An antibody Fv against an MSMEG_0570 family protein

The surface this antibody covers centres on an arginine-rich helix and the loop that follows it, where aromatic side chains sit beside exposed backbone. The target's N-terminus and a neighbouring serine and threonine complete the patch. The target is an MSMEG_0570 family protein from Actinomycetes, possibly one domain of it.

Target sequence: MPEIVFRVRWPDASVQQCYSPSTVVEEFFVPGDSYPVAEFVDRSRTALNQASERVRRIYGFGCAQAAAQLADIEARAKSFEDGRVVVEGFER

Starting Fv: VH: QVQLVQSGAEVKKPGSSVKVSCKASGYIVPEAAVSWVRQAPGQGLEYLGIIDLEEDFTNYNEKFKGRVTITADKSTSTAYMELSSLRSEDTAVYYCARTETDDDDDDDPKEVWGQGTMVTVSS VL: DVVMTQSPLSLPVTLGQPASISCRSSQSLLGYLGINFLYWFQQRPGQSPRRLIYEASNRASGVPDRFSGSGSGTDFTLKISRVEAEDVGVYYCMQSINSQRTFGQGTKLEIK

This is the structural model for those sequences.
Amino acid sequence: MPEIVFRVRWPDASVQQCYSPSTVVEEFFVPGDSYPVAEFVDRSRTALNQASERVRRIYGFGCAQAAAQLADIEARAKSFEDGRVVVEGFER
Amino acid sequence: QVQLVQSGAEVKKPGSSVKVSCKASGYIVPEAAVSWVRQAPGQGLEYLGIIDLEEDFTNYNEKFKGRVTITADKSTSTAYMELSSLRSEDTAVYYCARTETDDDDDDDPKEVWGQGTMVTVSS
Amino acid sequence: DVVMTQSPLSLPVTLGQPASISCRSSQSLLGYLGINFLYWFQQRPGQSPRRLIYEASNRASGVPDRFSGSGSGTDFTLKISRVEAEDVGVYYCMQSINSQRTFGQGTKLEIK
């Protein structure tokens, strides 16, 4: 499967390498920008769901890795009532 | 609608390589992938790999990883499959299949197959 | 490897009668999206394969409604409600639950 990573910095300064099976994720974030935690989660969900749908349509695969990435983002976001996530950039 | 035309039959010696082409013509959608499948005489179908034309990414059947290479040339709408270190059991018809989608038809991706290319490996 | 097992391997059918082909996988094909990653293909004599059914139960565009797919998990069925002469050929199931697609052995449908 295609692989792109979006690197993010959470409000506690921790860094996460987030997997996407499609470059469509680049349409949802501006490198270097920050987003409120809730907005980051919403954009991530939309991006990863679109990436998974593309994999299903084109490859006919279920993308377990994308689903796991979204669940991890959602779980981690629960640790923060507020604050911002910085999307530092993309790596291929 | 898209049509796929594959290159002609090949006769090869053991240890050599073969490169099969798969040219798309007609109405071509950019979001597409090309997969390769082979069929030995009298046998069933076997997956070789797939190339994602939008993402420029490939996936291979692990049985053939290291011997199969799948590429594409977007300027000519042609995909290629190269199989190296040929053996007699590689004798088969090689098919390409193209899956296309657009924004308005996400639930029924169109899939079209090439006519097949016979590759015979004999000494 | 996910092993796909078809039965029967040979299926003689009287014209106009129903036909049923079974496909069983060695692992569940039910994915995270609630979708069964199981596909059916038809190969008429001397022709390239053609996709009939995607995701276990959806007919591909241009496939007659006499073809239907059903099943979930590990057990799947392709049915033809009334066999026509043009249905002669070999039918394959294929799984794509992961990136290592595998096909069943094929079921040869013949008019008797």
């Amino acid at each position: 499967m295609p692989e792109i990573v979006f690197r993010v910095r959470w409000p506690d300064a921790s860094v996460q390498q987030c997997y996407s099976p499609s470059t469509v994720v680049e349409e949802f974030f501006v490198p270097g920008d920050s987003y409120p935690v809730a907005e980051f989660v919403d954009r991530s969900r939309t991006a990863l769901n679109q990436a998974s749908e593309r994999v299903r349509r084109i490859y006919g695969f279920g993308c377990a890795q994308a689903a796991a990435q979204l669940a991890d983002i959602e779980a981690r976001a629960k640790s923060f009532e507020d604050g911002r996530v910085v999307v530092e950039g993309f790596e291929r | 609608q898209v049509q796929l035309v594959q290159s002609g039959a090949e006769v090869k010696k053991p240890g050599s390589s073969v490169k099969v082409s798969c040219k798309a013509s007609g109405y071509i959608v950019p979001e597409a992938a090309v997969s390769w499948v082979r069929q030995a005489p009298g046998q069933g179908l076997e997956y070789l790999g797939i190339i994602d034309l939008e993402e420029d990414f490939t996936n291979y059947n692990e049985k053939f990883k290291g011997r199969v290479t799948i590429t594409a040339d977007k300027s000519t709408s042609t995909a290629y499959m190269e199989l190296s270190s040929l053996r007699s059991e590689d004798t088969a018809v090689y098919y390409c299949a193209r899956t296309e989608t657009d924004d308005d038809d996400d639930d029924d991706p169109k899939e079209v197959w090439g006519q097949g290319t016979m590759v015979t490996v004999s000494s | 490897d996910v092993v796909m097992t078809q039965s029967p391997l040979s299926l003689p059918v009287t014209l106009g009668q129903p036909a049923s082909i079974s496909c069983r996988s060695s692992q569940s094909l039910l994915g995270y999206l609630g979708i069964n990653f199981l596909y059916w293909f038809q190969q008429r004599p001397g022709q390239s394969p053609r996709r009939l059914i995607y995701e276990a139960s959806n007919r591909a565009s241009g496939v007659p409604d006499r073809f239907s797919g059903s099943g979930s998990g590990t057990d799947f069925t392709l049915k033809i409600s009334r066999v026509e002469a043009e249905d002669v050929g070999v039918y394959y199931c294929m799984q794509s639950i992961n990136s290592q697609r595998t096909f069943g052995q094929g079921t040869k449908l013949e008019i008797k």

All structures and effects here come from computational assessment of the interface, not from experiments. Binder residues carry H: or L: for the heavy or light chain, and target residues have no prefix. Numbering is sequential along each chain. Each variant is made from and compared with the parent sequence, the best design up to that point.

What does H:E55→D do to a CDR-H2 glutamate that lies against P2 and R54 and hydrogen-bonds to S22 and T23? Predicted binding is weaker, and the parent sequence stays. The variant cannot be placed reliably, but aspartate is one carbon shorter and may not reach those hydrogen-bond partners.

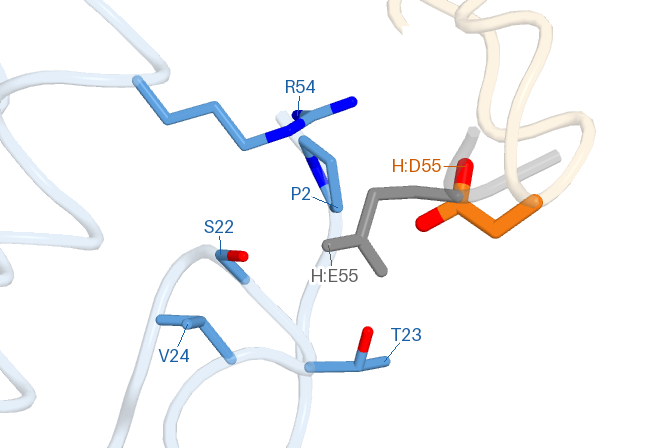
H:E55→D overlaid on the parent's pose near S22, T23 and R54, with the old side chain gray, the new one orange and target residues blue. Here and below, any dashes link polar atoms that lie close in one sampled model; a bond that most other predictions lack is treated as absent in the text.

How about H:F57→Y, which rests on M1 and P2, together with H:T101→V, against R57 and I58? The pair is predicted to improve binding and is carried forward. Tyrosine adds a hydrogen bond to the M1 backbone and touches Y59, while valine keeps threonine's partners with a more hydrophobic surface. Either could be responsible.

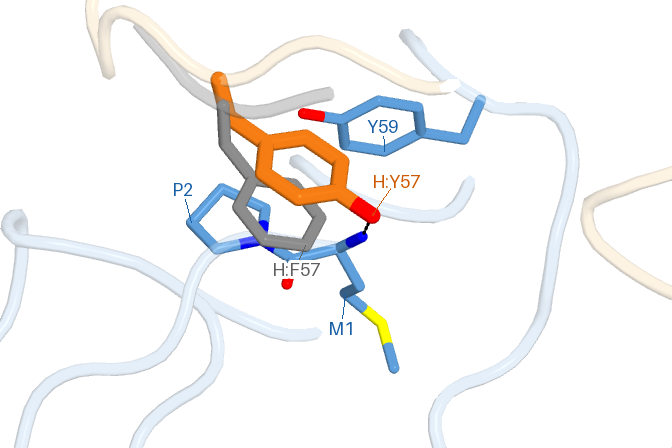
H:F57→Y beside M1, P2 and Y59.

Does L:S99→I matter at a CDR-L3 position with no steady target contact? Predicted binding is stronger, so isoleucine joins the parent sequence. It reaches Y59, and probably helps by covering aromatic surface that the small, polar serine leaves open.

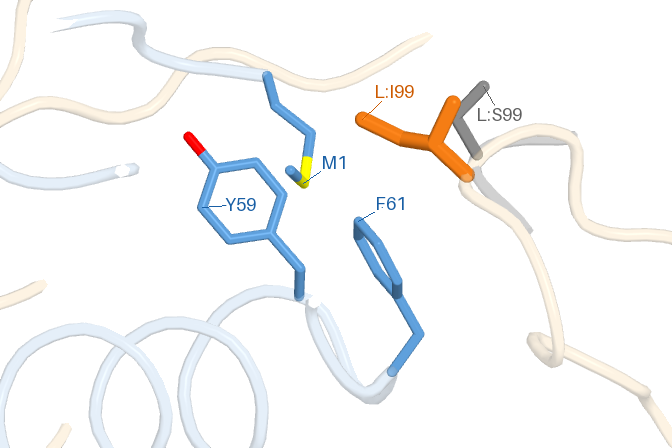
L:S99→I near M1, Y59 and F61.

What if H:E55→D, at the S22 and T23 hydrogen bonds, comes with H:T99→I, where threonine only grazes R57 and I58? Predicted binding is far weaker, and both are dropped. No dependable pose emerges to explain it. Aspartate is already unfavourable alone, and isoleucine may add to the cost.

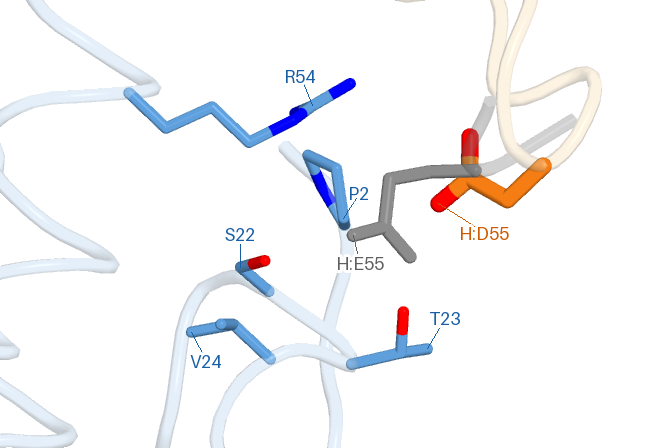
H:E55→D overlaid on the parent's pose beside P2, S22 and T23.

What follows from L:S96→L, replacing a serine that hydrogen-bonds to the G60 backbone? The substitution is predicted to impair binding, so serine stays. Leucine still touches G60 but loses the bond, and H:I50 loses contact with Y59. A small polar side chain seems better suited to this stretch of backbone.

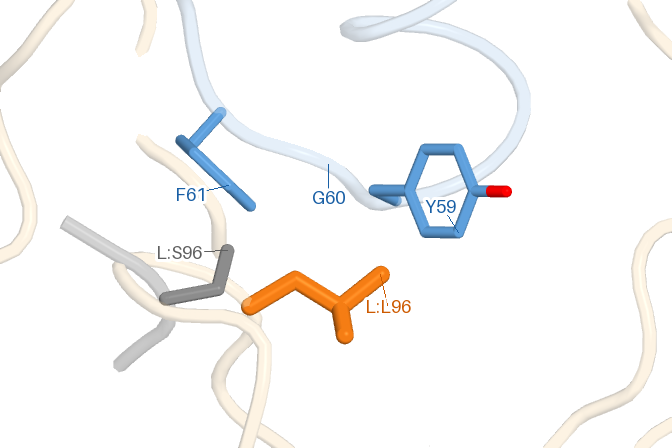
L:S96→L next to Y59, G60 and F61.

How do L:Y32→F, L:I99→S and L:R101→K fare together, where tyrosine touches S52 and G62, isoleucine covers Y59 and arginine bonds to the Y59 backbone? Predicted binding weakens, and none is kept. Phenylalanine lies against A64 and A67, serine meets F61, and lysine preserves the backbone bond. Losing isoleucine's contact with Y59 is a plausible cause, given its earlier benefit alone.

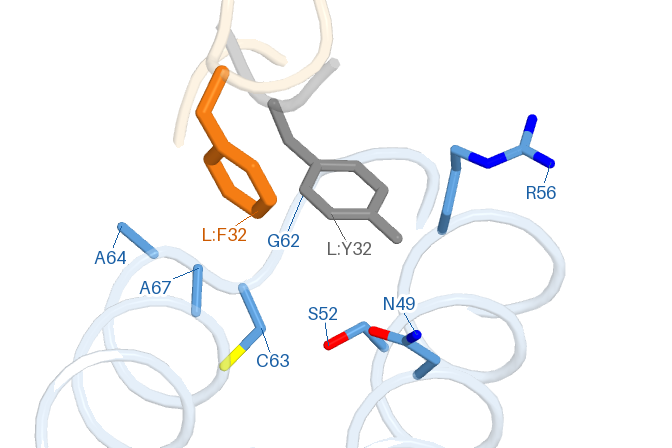
L:Y32→F among S52, G62, A64 and A67.

What happens with L:F37→T, which removes a CDR-L1 ring lying across G60, F61 and G62? This variant has stronger predicted binding and becomes the parent sequence. Threonine touches only F61, while L:Y32 moves onto A64 and A67, and H:A33 meets I58. The smaller side chain may let neighbouring residues settle more comfortably.

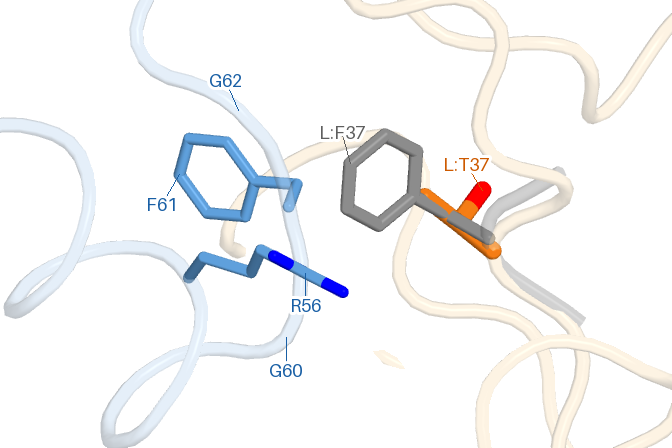
L:F37→T beside G60, F61 and G62.

What is the effect of reverting H:Y57→F at M1, P2 and Y59, H:V101→T at R57 and I58, and L:I99→S at Y59 and F61? Together they are predicted to impair binding and are discarded. The M1 hydrogen bond disappears, threonine keeps valine's partners, and serine hardly reaches F61. This agrees with the earlier gains without separating their contributions.

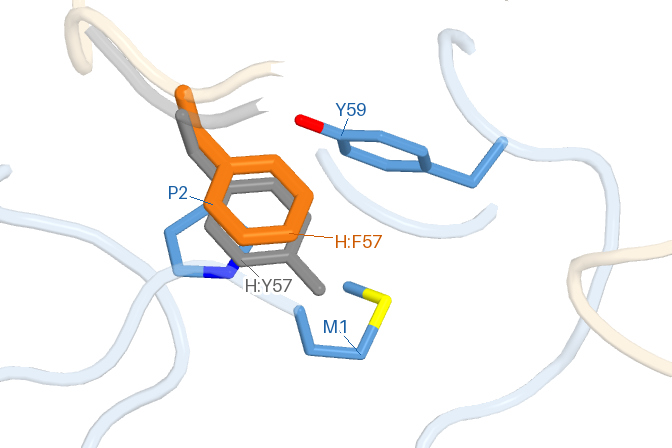
H:Y57→F with M1, P2 and Y59.

Does H:D107→N, neutralising a CDR-H3 aspartate that forms a salt bridge with R57, make a difference? Predicted binding is about the same, and aspartate stays. Asparagine only brushes E53, R56 and R57. The salt bridge may be worth little, as is common for charge pairs exposed to water.

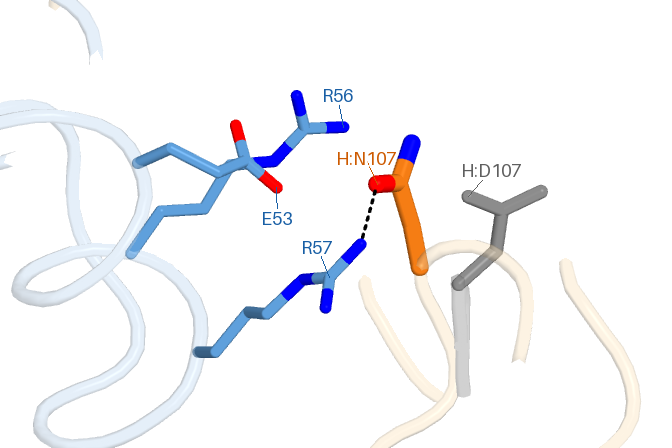
H:D107→N near E53, R56 and R57.

And L:Y32→V, where the ring now rests on A64 and A67? There is little change in predicted binding, so the parent sequence keeps tyrosine. Valine touches G62 and A64, suggesting that a smaller hydrophobic group can serve here about as well as a ring.

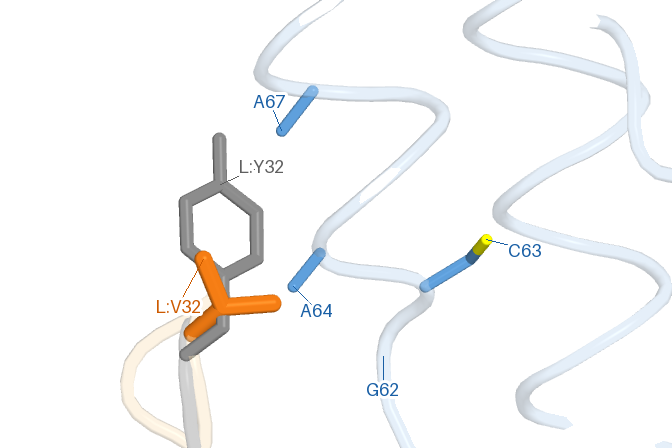
L:Y32→V beside G62, A64 and A67.

What comes of combining H:V101→T at R57 and I58, L:T37→F at F61, and L:I99→R at Y59 and F61? Predicted binding is much weaker, and the set is rejected. Threonine makes only glancing contact, phenylalanine again spans G60 to G62, and arginine touches M1 and F61 but not Y59. Each undoes a previously adopted substitution, so the costs may accumulate.

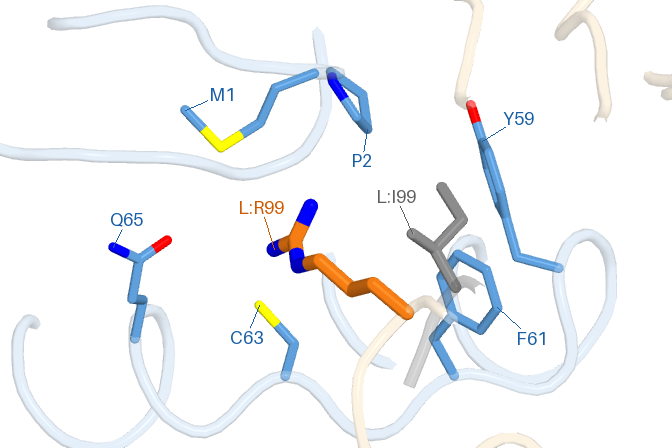
L:I99→R near M1, Y59 and F61.

How does the charge reversal H:E55→K play out where glutamate touches P2 and bonds to S22 and T23? It is predicted to impair binding severely, and glutamate remains. Lysine touches M1 and P2, loses the hydrogen bonds and puts a positive charge beside R54. Lost bonding and repulsion probably both contribute.

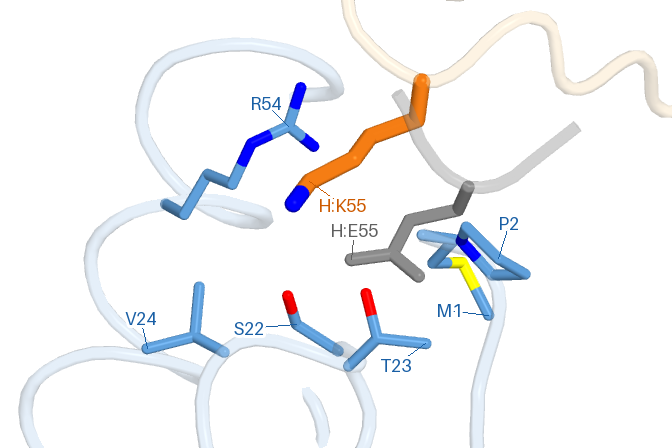
H:E55→K among P2, S22, T23 and R54.

What about L:I97→T, at a CDR-L3 residue that scarcely meets F61? Predicted binding is essentially unchanged, and the substitution is not adopted. Threonine is just as peripheral, which likely explains why its added polarity matters so little.

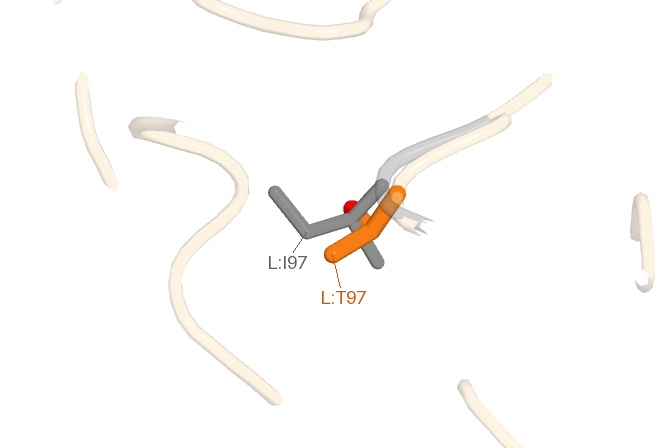
L:I97→T, with no target residue close enough to be drawn.

What does a large ring do in H:T99→Y, where threonine skims R57 and I58? Weaker predicted binding leaves the parent sequence in place. Tyrosine only grazes I58, so the contacts offer no clear explanation. Limited room would fit both this result and the earlier variant with isoleucine here.

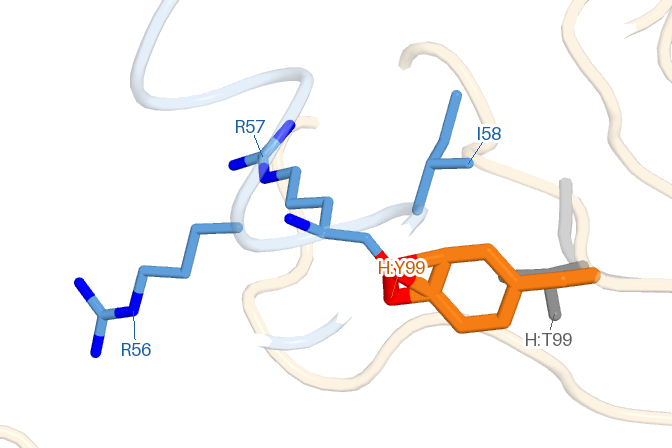
H:T99→Y near R56, R57 and I58.

How does the interface respond to H:E31→N, H:P109→N and L:R101→K, replacing a salt bridge to R54, a contact with R57, and bonds to the I58 and Y59 backbone? Predicted binding is stronger, and all three are carried forward. H:N31 hydrogen-bonds to R54, H:N109 has no stable contact, and L:K101 retains the Y59 bond. Elsewhere, H:E54 meets R54, H:T99 meets I58 and L:S96 bonds to the Y59 backbone. The gain may reflect this wider adjustment, and no single substitution can be credited.

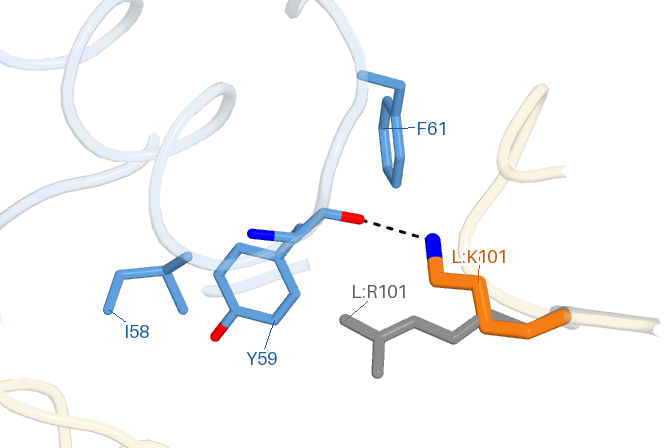
L:R101→K beside I58, Y59 and F61.

What results from H:N31→D, at the R54 hydrogen bond, paired with H:E55→P, at P2, S22 and T23? The pair is predicted to impair binding and is not kept. Aspartate forms a salt bridge with R54, while proline touches P2 and T23 without hydrogen bonding. Given the other replacements of H:E55, losing its bonds is the likelier cause.

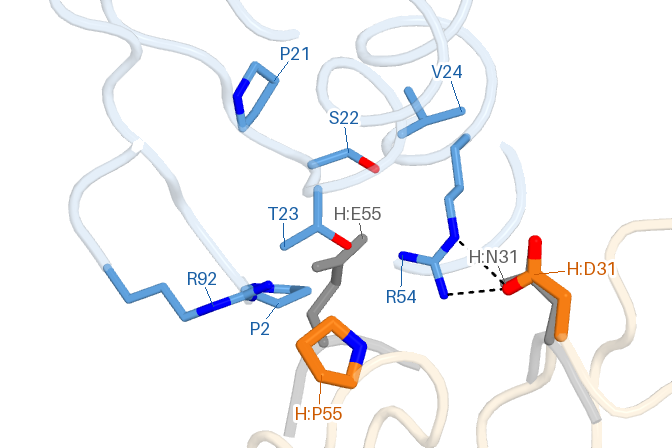
H:E55→P and H:N31→D with P2, S22, T23 and R54.

The best design overall carries H:E31→N, H:F57→Y, H:T101→V, H:P109→N, L:F37→T, L:S99→I and L:R101→K. Its predicted binding is far stronger than that of the starting Fv, and its interface is modelled with confidence.

Final Fv: VH: QVQLVQSGAEVKKPGSSVKVSCKASGYIVPNAAVSWVRQAPGQGLEYLGIIDLEEDYTNYNEKFKGRVTITADKSTSTAYMELSSLRSEDTAVYYCARTEVDDDDDDDNKEVWGQGTMVTVSS VL: DVVMTQSPLSLPVTLGQPASISCRSSQSLLGYLGINTLYWFQQRPGQSPRRLIYEASNRASGVPDRFSGSGSGTDFTLKISRVEAEDVGVYYCMQSINIQKTFGQGTKLEIK

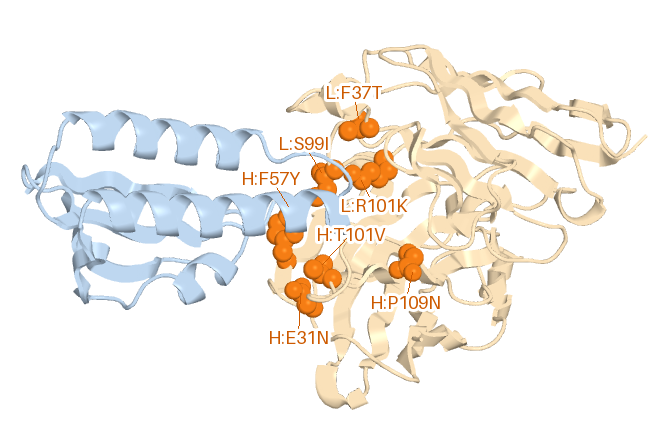
The final complex, with the target pale blue, the binder pale orange and side chains that differ from the start as orange spheres.

Against this target, the predictions favour a glutamate at H:55 that reaches S22 and T23, a hydrophobic isoleucine at L:99 against Y59 and F61, and small residues facing the G60 loop: serine at L:96 for backbone hydrogen bonds and threonine at L:37. Tyrosine at H:57 by M1 and valine at H:101 on I58 are supported as a pair, while asparagines at H:31 and H:109 and lysine at L:101 are supported only as a trio. L:32, L:97 and H:107 tolerate the single substitutions tried.

The predictions argue against shortening H:E55 and especially against making it positive beside R54. They also disfavour bulky side chains at L:37, L:96 and H:99, and a polar or charged replacement for the isoleucine at L:99.